Client: The target is 3-hydroxyacyl-[acyl-carrier-protein] dehydratase from Bacillales: MLVKEGKKKSLTFNEILEILPQRYPMLLIDRVIEINDKEAHVVKNVSGNDPFFLGHFPQQKIFPGVLITEAMAQASIVLLANSNENAQEELDELPLLYRTNIKFLDVVTPGDQLLIKIELQKKVKNSAIVEGKVYVKERLVSSGILSFTKKVFEG

The starting minibinder is: SREEEMKKAMREHLRELARASNKEYNGVKAFLRAEGAPEENVESVEEGQQRMRRILRGAYRQLQ

Predicted starting complex, target first:
Amino acid sequence: MLVKEGKKKSLTFNEILEILPQRYPMLLIDRVIEINDKEAHVVKNVSGNDPFFLGHFPQQKIFPGVLITEAMAQASIVLLANSNENAQEELDELPLLYRTNIKFLDVVTPGDQLLIKIELQKKVKNSAIVEGKVYVKERLVSSGILSFTKKVFEG
Amino acid sequence: SREEEMKKAMREHLRELARASNKEYNGVKAFLRAEGAPEENVESVEEGQQRMRRILRGAYRQLQ
Repeated sequence: MLVKEGKKKSLTFNEILEILPQRYPMLLIDRVIEINDKEAHVVKNVSGNDPFFLGHFPQQKIFPGVLITEAMAQASIVLLANSNENAQEELDELPLLYRTNIKFLDVVTPGDQLLIKIELQKKVKNSAIVEGKVYVKERLVSSGILSFTKKVFEG
Repeated sequence: SREEEMKKAMREHLRELARASNKEYNGVKAFLRAEGAPEENVESVEEGQQRMRRILRGAYRQLQ
């Protein structure tokens, strides 16, 4: 017996489109290479043709830190949606990102491939906390904590 | 409806992203001014900020 199928799964870009409401140019993540109930490994390819480099910056093109955070949030939502699929209830209600504490440790430039590793830290009825780490090859470029809630519009 | 609730949540998220984006660009402009960088560098960052605002407004409008 060489391989035990079904232990971990991957998602194509088309499958991500079924989960995330973001579209071009704000759908940042490209594919999920590994996902289960507790963690996700997600890829973002940074292209010089991405629309985020005009004016950022003329002498050195650097991928905006706020978009690294957004890519981590998108990967986190995919993890949380995958985790909720087994529970059946409130699966179509997207979590809202309400807090981040993110460090930016190195620059990201055109041509880099981001490996985004999201790990579920805590999940309760109305909130979740994940840890995110972003690598370019073996280099850690960003890390931190993202907090999500489902209590969106209490009036 | 669930679709309207999802659109409302995403619009709120885009507003938060726009605030975070503006904070990042404003911080870079302030840093450049404190370092005595040429005003052309500050103007280039501001141009980038306005382009990011247009991108985020476009995403917002796609949700109505």

Consultant: Every structure and effect on binding here comes from computation, not experiment.

Client: What does Glu12→Asp do in the binder's first helix?

Consultant: Predicted binding is about the same, so the starting design remains the reference, our best so far. Neither acid keeps steady contact with the target, though binder Ala9 now meets target Leu96.

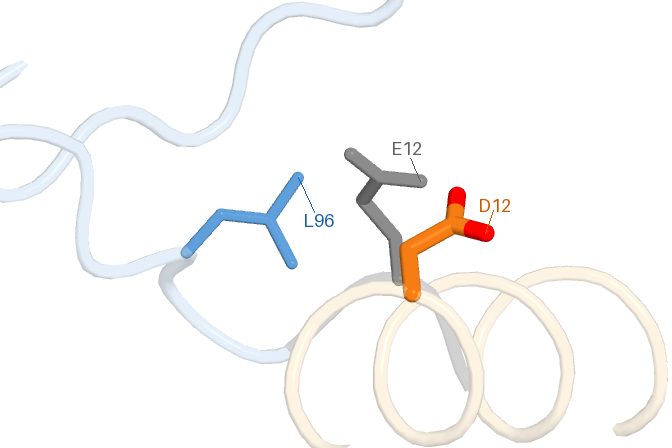
Glu12→Asp near target Leu96, with the old side chain gray, the new one orange and target residues blue. In every panel, a dashed line is a polar contact in that particular model; the text counts only contacts that most of the models share.

Client: And Tyr25→His, in the same helix?

Consultant: The modelled interaction gets weaker. Either ring rests against target His56, but binder Glu24 loses its hydrogen bond to the backbone of target Gly65. The larger tyrosine may help position its neighbor.

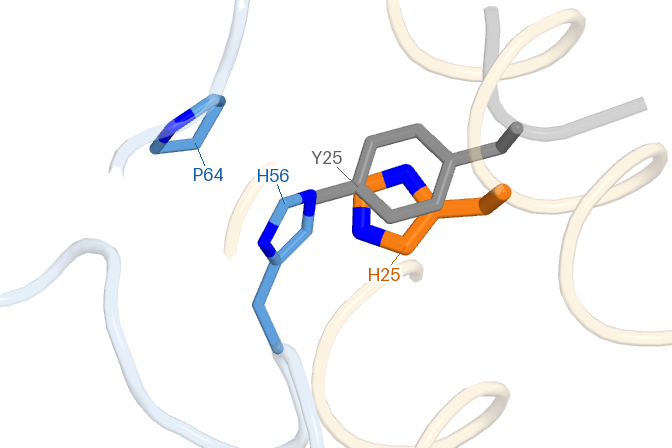
Tyr25→His beside target His56 and Pro64.

Client: What about Leu56→His with Ala59→Pro, in the second helix?

Consultant: That design is far less likely to bind, by the model, and has no reliable placement. Leu56 covers target Met26, which Ala59 only grazes. Histidine may be too polar there, and proline may disrupt the helix.

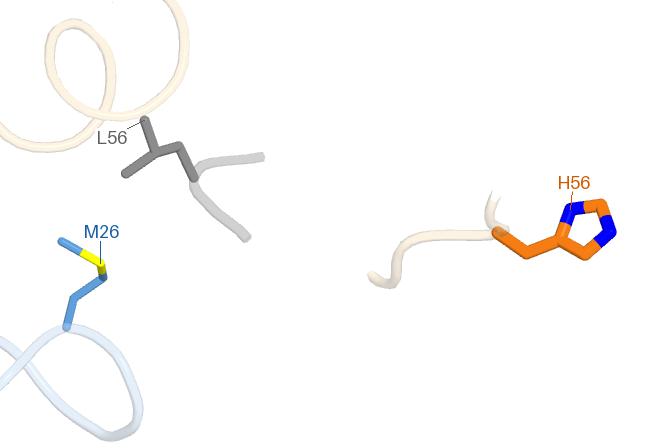
Leu56→His overlaid on the reference pose, near target Met26.

Client: How does Lys8→Arg fare in the first helix?

Consultant: It leaves predicted binding essentially unchanged. Both side chains are long and positive, and both merely brush target Phe153.

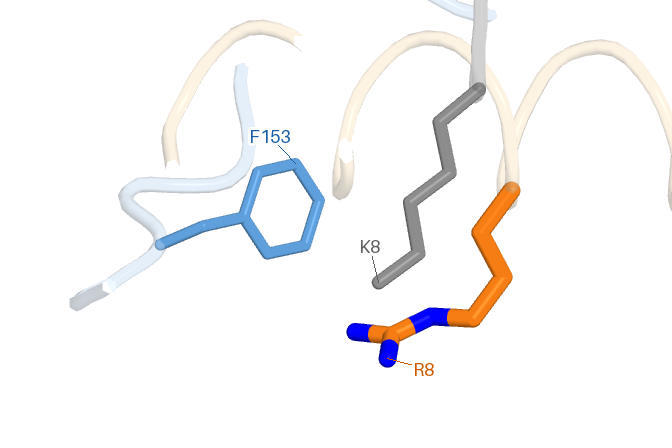
Lys8→Arg near target Phe153.

Client: And His13→Ser with Met52→Tyr, one in each helix?

Consultant: The pair is predicted to destabilize the complex greatly, leaving its arrangement uncertain. His13 hydrogen-bonds to target Glu70 and touches Leu97, while Met52 nestles against target Phe52 and Leu67. Serine may be too short for the first job, or tyrosine too rigid for the second.

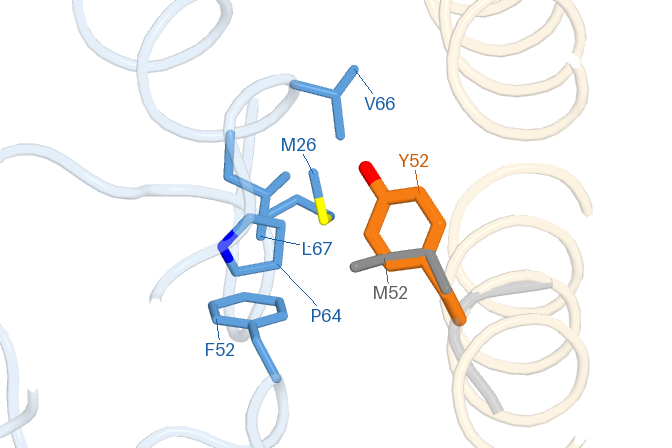
Met52→Tyr overlaid on the reference pose, among target Met26, Phe52, Pro64, Val66 and Leu67.

Client: What happens with Leu17→Tyr and Gly48→Leu?

Consultant: The modelled interaction gets much weaker, with no dependable pose. Leu17 in the first helix lies against target Glu70, and Gly48 in the second skims target Leu54 and Gly55. Either site may lack room for more bulk.

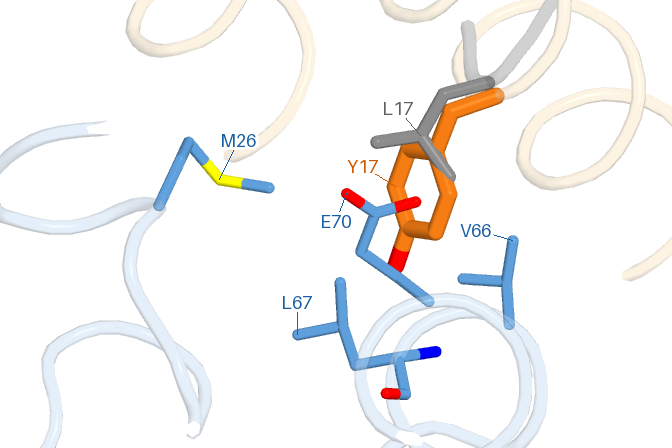
Leu17→Tyr overlaid on the reference pose, near target Met26, Val66, Leu67 and Glu70.

Client: And Asn41→Trp with Ser44→Ala, in the second helix?

Consultant: This round is predicted to strengthen binding and gives a new reference. Asn41 has no lasting contact, whereas tryptophan lies against target Pro58 and Gln59. Alanine loosens serine's contact with that proline, and binder Glu12 gains a salt bridge to target Lys151. Aromatic rings stack well on proline, a plausible explanation, though neither replacement is tested alone.

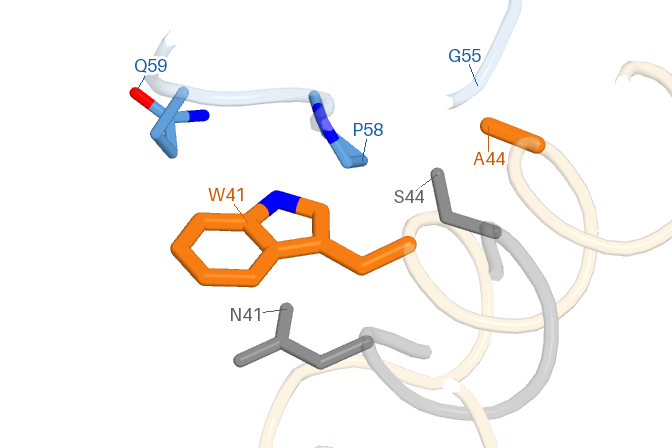
Asn41→Trp and Ser44→Ala beside target Gly55, Pro58 and Gln59.

Client: From there, what about Leu17→Met with Leu56→Lys?

Consultant: By the model, binding becomes far less likely, and no clear pose emerges. The leucines contact target Glu70 and Met26, respectively. A charge beside nonpolar Met26 may be costly, but the replacement at 17 could contribute.

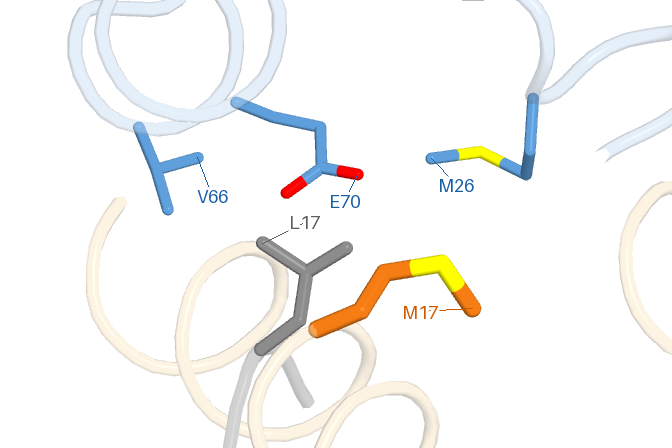
Leu17→Met overlaid on the reference pose, near target Met26, Val66 and Glu70.

Client: And Glu24→Thr with Tyr25→Gln?

Consultant: They are predicted to weaken binding sharply, and the new contacts cannot be trusted. Glu24 hydrogen-bonds to target His56 and the backbone of Gly65 and Val66, while Tyr25 leans on that histidine. Threonine probably cannot reach as far, and glutamine offers no aromatic face.

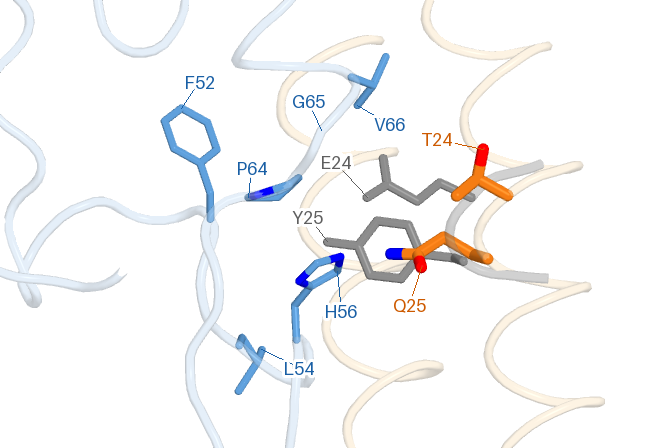
Glu24→Thr and Tyr25→Gln overlaid on the reference pose, near target His56, Pro64, Gly65 and Val66.

Client: What do Ser21→Ala and Asn22→Asp do in the first helix?

Consultant: They are predicted to stabilize the complex, and both join the reference. The contacts don't explain it: position 21 still only brushes target Val66, position 22 has no steady partner, and binder Glu12 loses its salt bridge. Alanine's preference for helices might help.

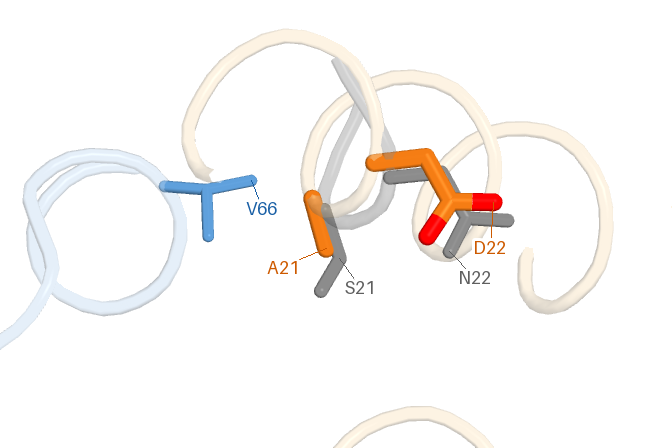
Ser21→Ala and Asn22→Asp near target Val66.

Client: How about Glu5→Met with His13→Lys?

Consultant: The modelled interaction gets far weaker. Position 5 loses contact with target Phe153. Lysine touches target Leu97 and forms a salt bridge with target Glu70, replacing histidine's hydrogen bond and packing against that acid. A charge pair may be no substitute for a fitted ring, though the two replacements' effects are entangled.

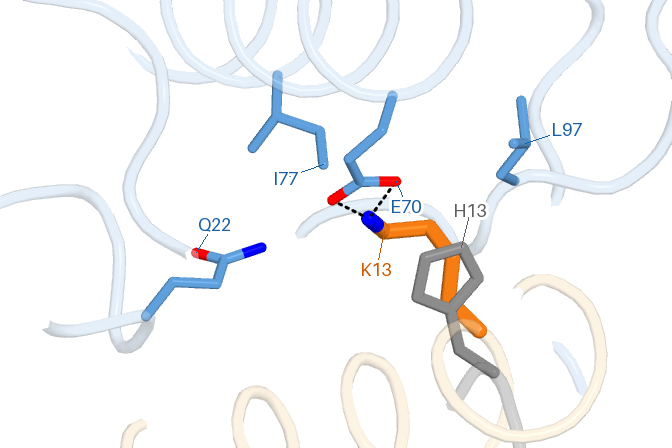
His13→Lys among target Gln22, Glu70, Ile77 and Leu97.

Client: And Glu24→Gln with Ala59→Trp?

Consultant: This variant is much less likely to bind, by the model, and its position is unresolved. Neutral glutamine may suit the backbone NH groups of target Gly65 and Val66 less well than glutamate does. Tryptophan might also crowd target Met26, which alanine scarcely reaches.

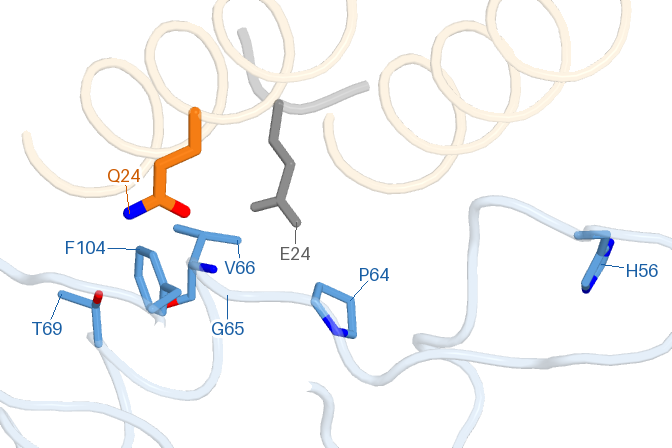
Glu24→Gln near target His56, Pro64, Gly65 and Val66.

Client: What about Arg2→Asn and Glu5→Val, at the binder's N-terminus?

Consultant: Predicted binding holds about level, so the reference stays. Arg2's salt bridge to target Asp92 and Glu5's packing against target Phe153 give way to glancing contacts with target Asp92 and Val152. This end seems to contribute little.

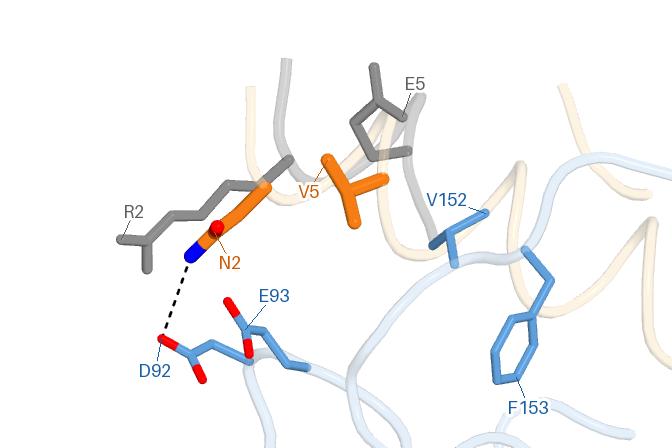
Arg2→Asn and Glu5→Val near target Asp92, Glu93, Val152 and Phe153.

Client: What does Tyr25→His do on this reference?

Consultant: It is again predicted to weaken binding. Histidine now hardly reaches target His56, supporting the idea that tyrosine's larger ring fits better.

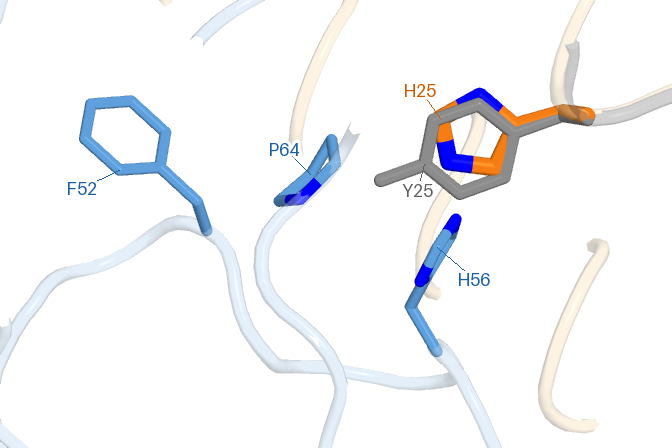
Tyr25→His beside target Phe52, His56 and Pro64.

Client: And Met6→Tyr with Met52→Phe?

Consultant: Together they are predicted to destabilize the complex. Both keep their old partners, with tyrosine adding target Leu96 and phenylalanine adding target Val66. However, binder Met10 trades target Pro21 for Leu96, and binder Leu17 loses target Glu70. The rings may disturb the surrounding fit.

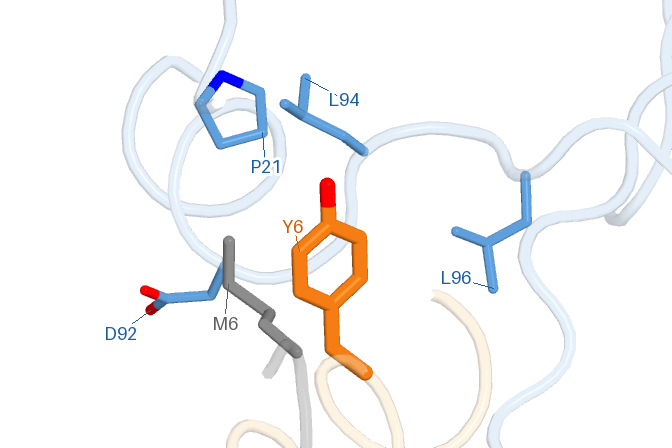
Met6→Tyr near target Pro21, Asp92, Leu94 and Leu96.

Client: How do Arg2→Gln and Met6→Thr compare?

Consultant: The modelled interaction is about as strong as the reference's, so neither is kept. The positions still touch target Asp92 and Leu94, respectively, and the lost salt bridge again looks dispensable.

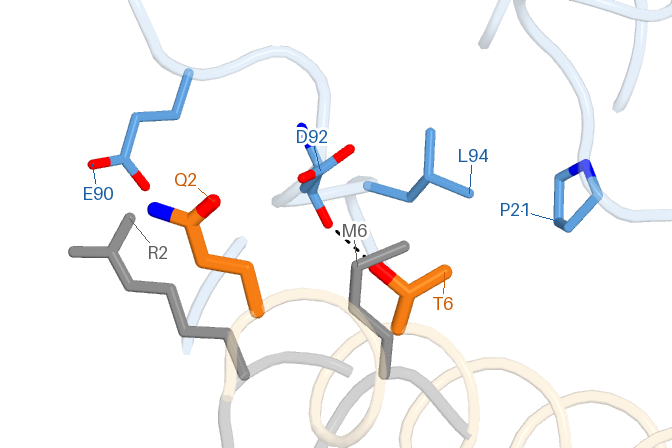
Arg2→Gln and Met6→Thr near target Pro21, Glu90, Asp92 and Leu94.

Client: What about Met10→Ala with Leu56→Tyr?

Consultant: Binding is less likely, by the model. Alanine largely gives up methionine's contact with target Pro21 and Gln22, while tyrosine stays on target Met26. Binder His13 switches its hydrogen bond from target Glu70 to the Leu97 backbone. Binder Leu17 gains packing as Glu5 and Glu24 lose some, suggesting a less favorable seating.

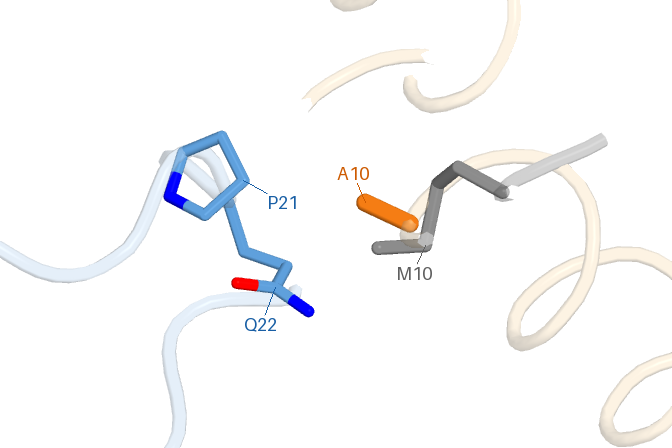
Met10→Ala beside target Pro21 and Gln22.

Client: And Val28→Ala, in the first helix?

Consultant: The modelled interaction gets stronger, making this the reference. Both side chains sit against target Phe57, so the contacts offer no explanation. Alanine may fit more easily or favor the helix more than branched valine does.

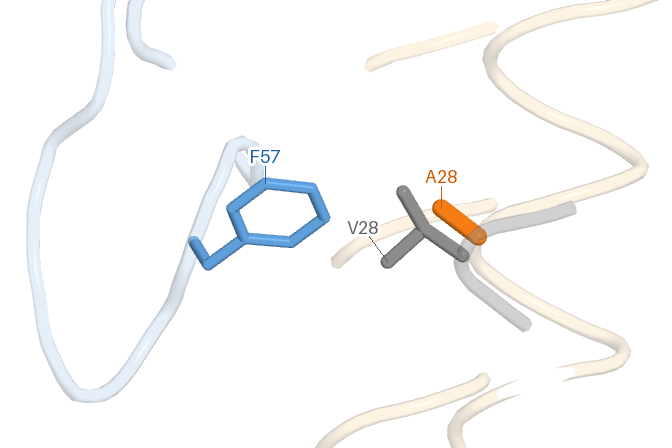
Val28→Ala beside target Phe57.

Client: What comes of Leu17→Ala with Gly48→Asn?

Consultant: They are predicted to weaken binding severely, with no convincing docked arrangement. Alanine may leave a gap beside target Glu70, while asparagine may crowd the target loop at Leu54 and Gly55.

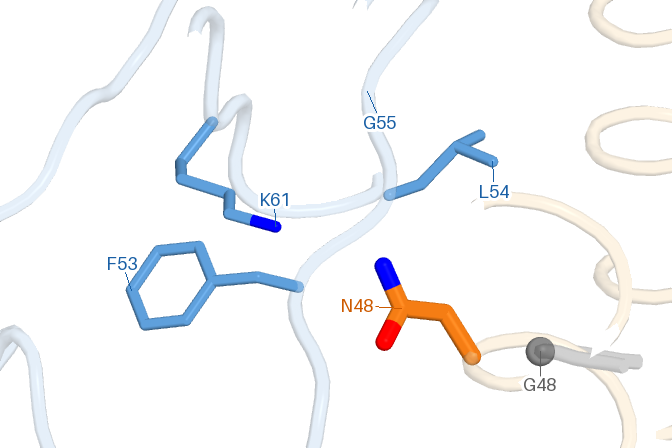
Gly48→Asn overlaid on the reference pose, near target Phe53, Leu54, Gly55 and Lys61.

Client: Which design is best overall?

Consultant: The one carrying Ser21→Ala, Asn22→Asp, Val28→Ala, Asn41→Trp and Ser44→Ala, which by the model is far more likely to bind than the start: SREEEMKKAMREHLRELARAADKEYNGAKAFLRAEGAPEEWVEAVEEGQQRMRRILRGAYRQLQ

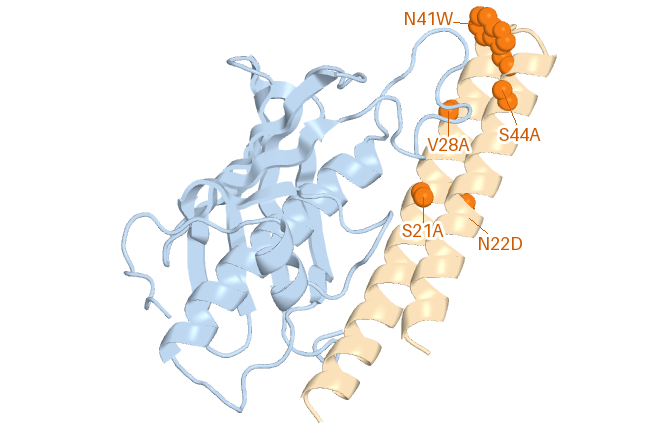
The whole final complex, with the target pale blue, the binder pale orange and side chains that differ from the start as orange spheres.

Client: So what does this target want from a binder?

Consultant: On the first helix, the predictions favor histidine at 13 and leucine at 17 against target Glu70, and glutamate at 24 accepting backbone hydrogen bonds from target Gly65 and Val66. They also favor a long methionine at 10 reaching target Gln22, tyrosine's ring at 25 on target His56, and a small alanine at 28 beside target Phe57, along with the binder's Ala21 and Asp22 pair.

On the second helix, they favor tryptophan at 41 over target Pro58, paired with alanine at 44, and glycine at 48. The binder's nonpolar Val45, Met52, Ile55 and Leu56 cover target Phe57, Phe52, Leu67 and Met26.

The preferences at 25 and 28 rest on single replacements, and the others on pairs or contacts alone. With that caution, the predictions argue against polar side chains at 56, added bulk at 48 or 52, proline or tryptophan at 59, and replacing binder His13, Leu17, Glu24 or Tyr25.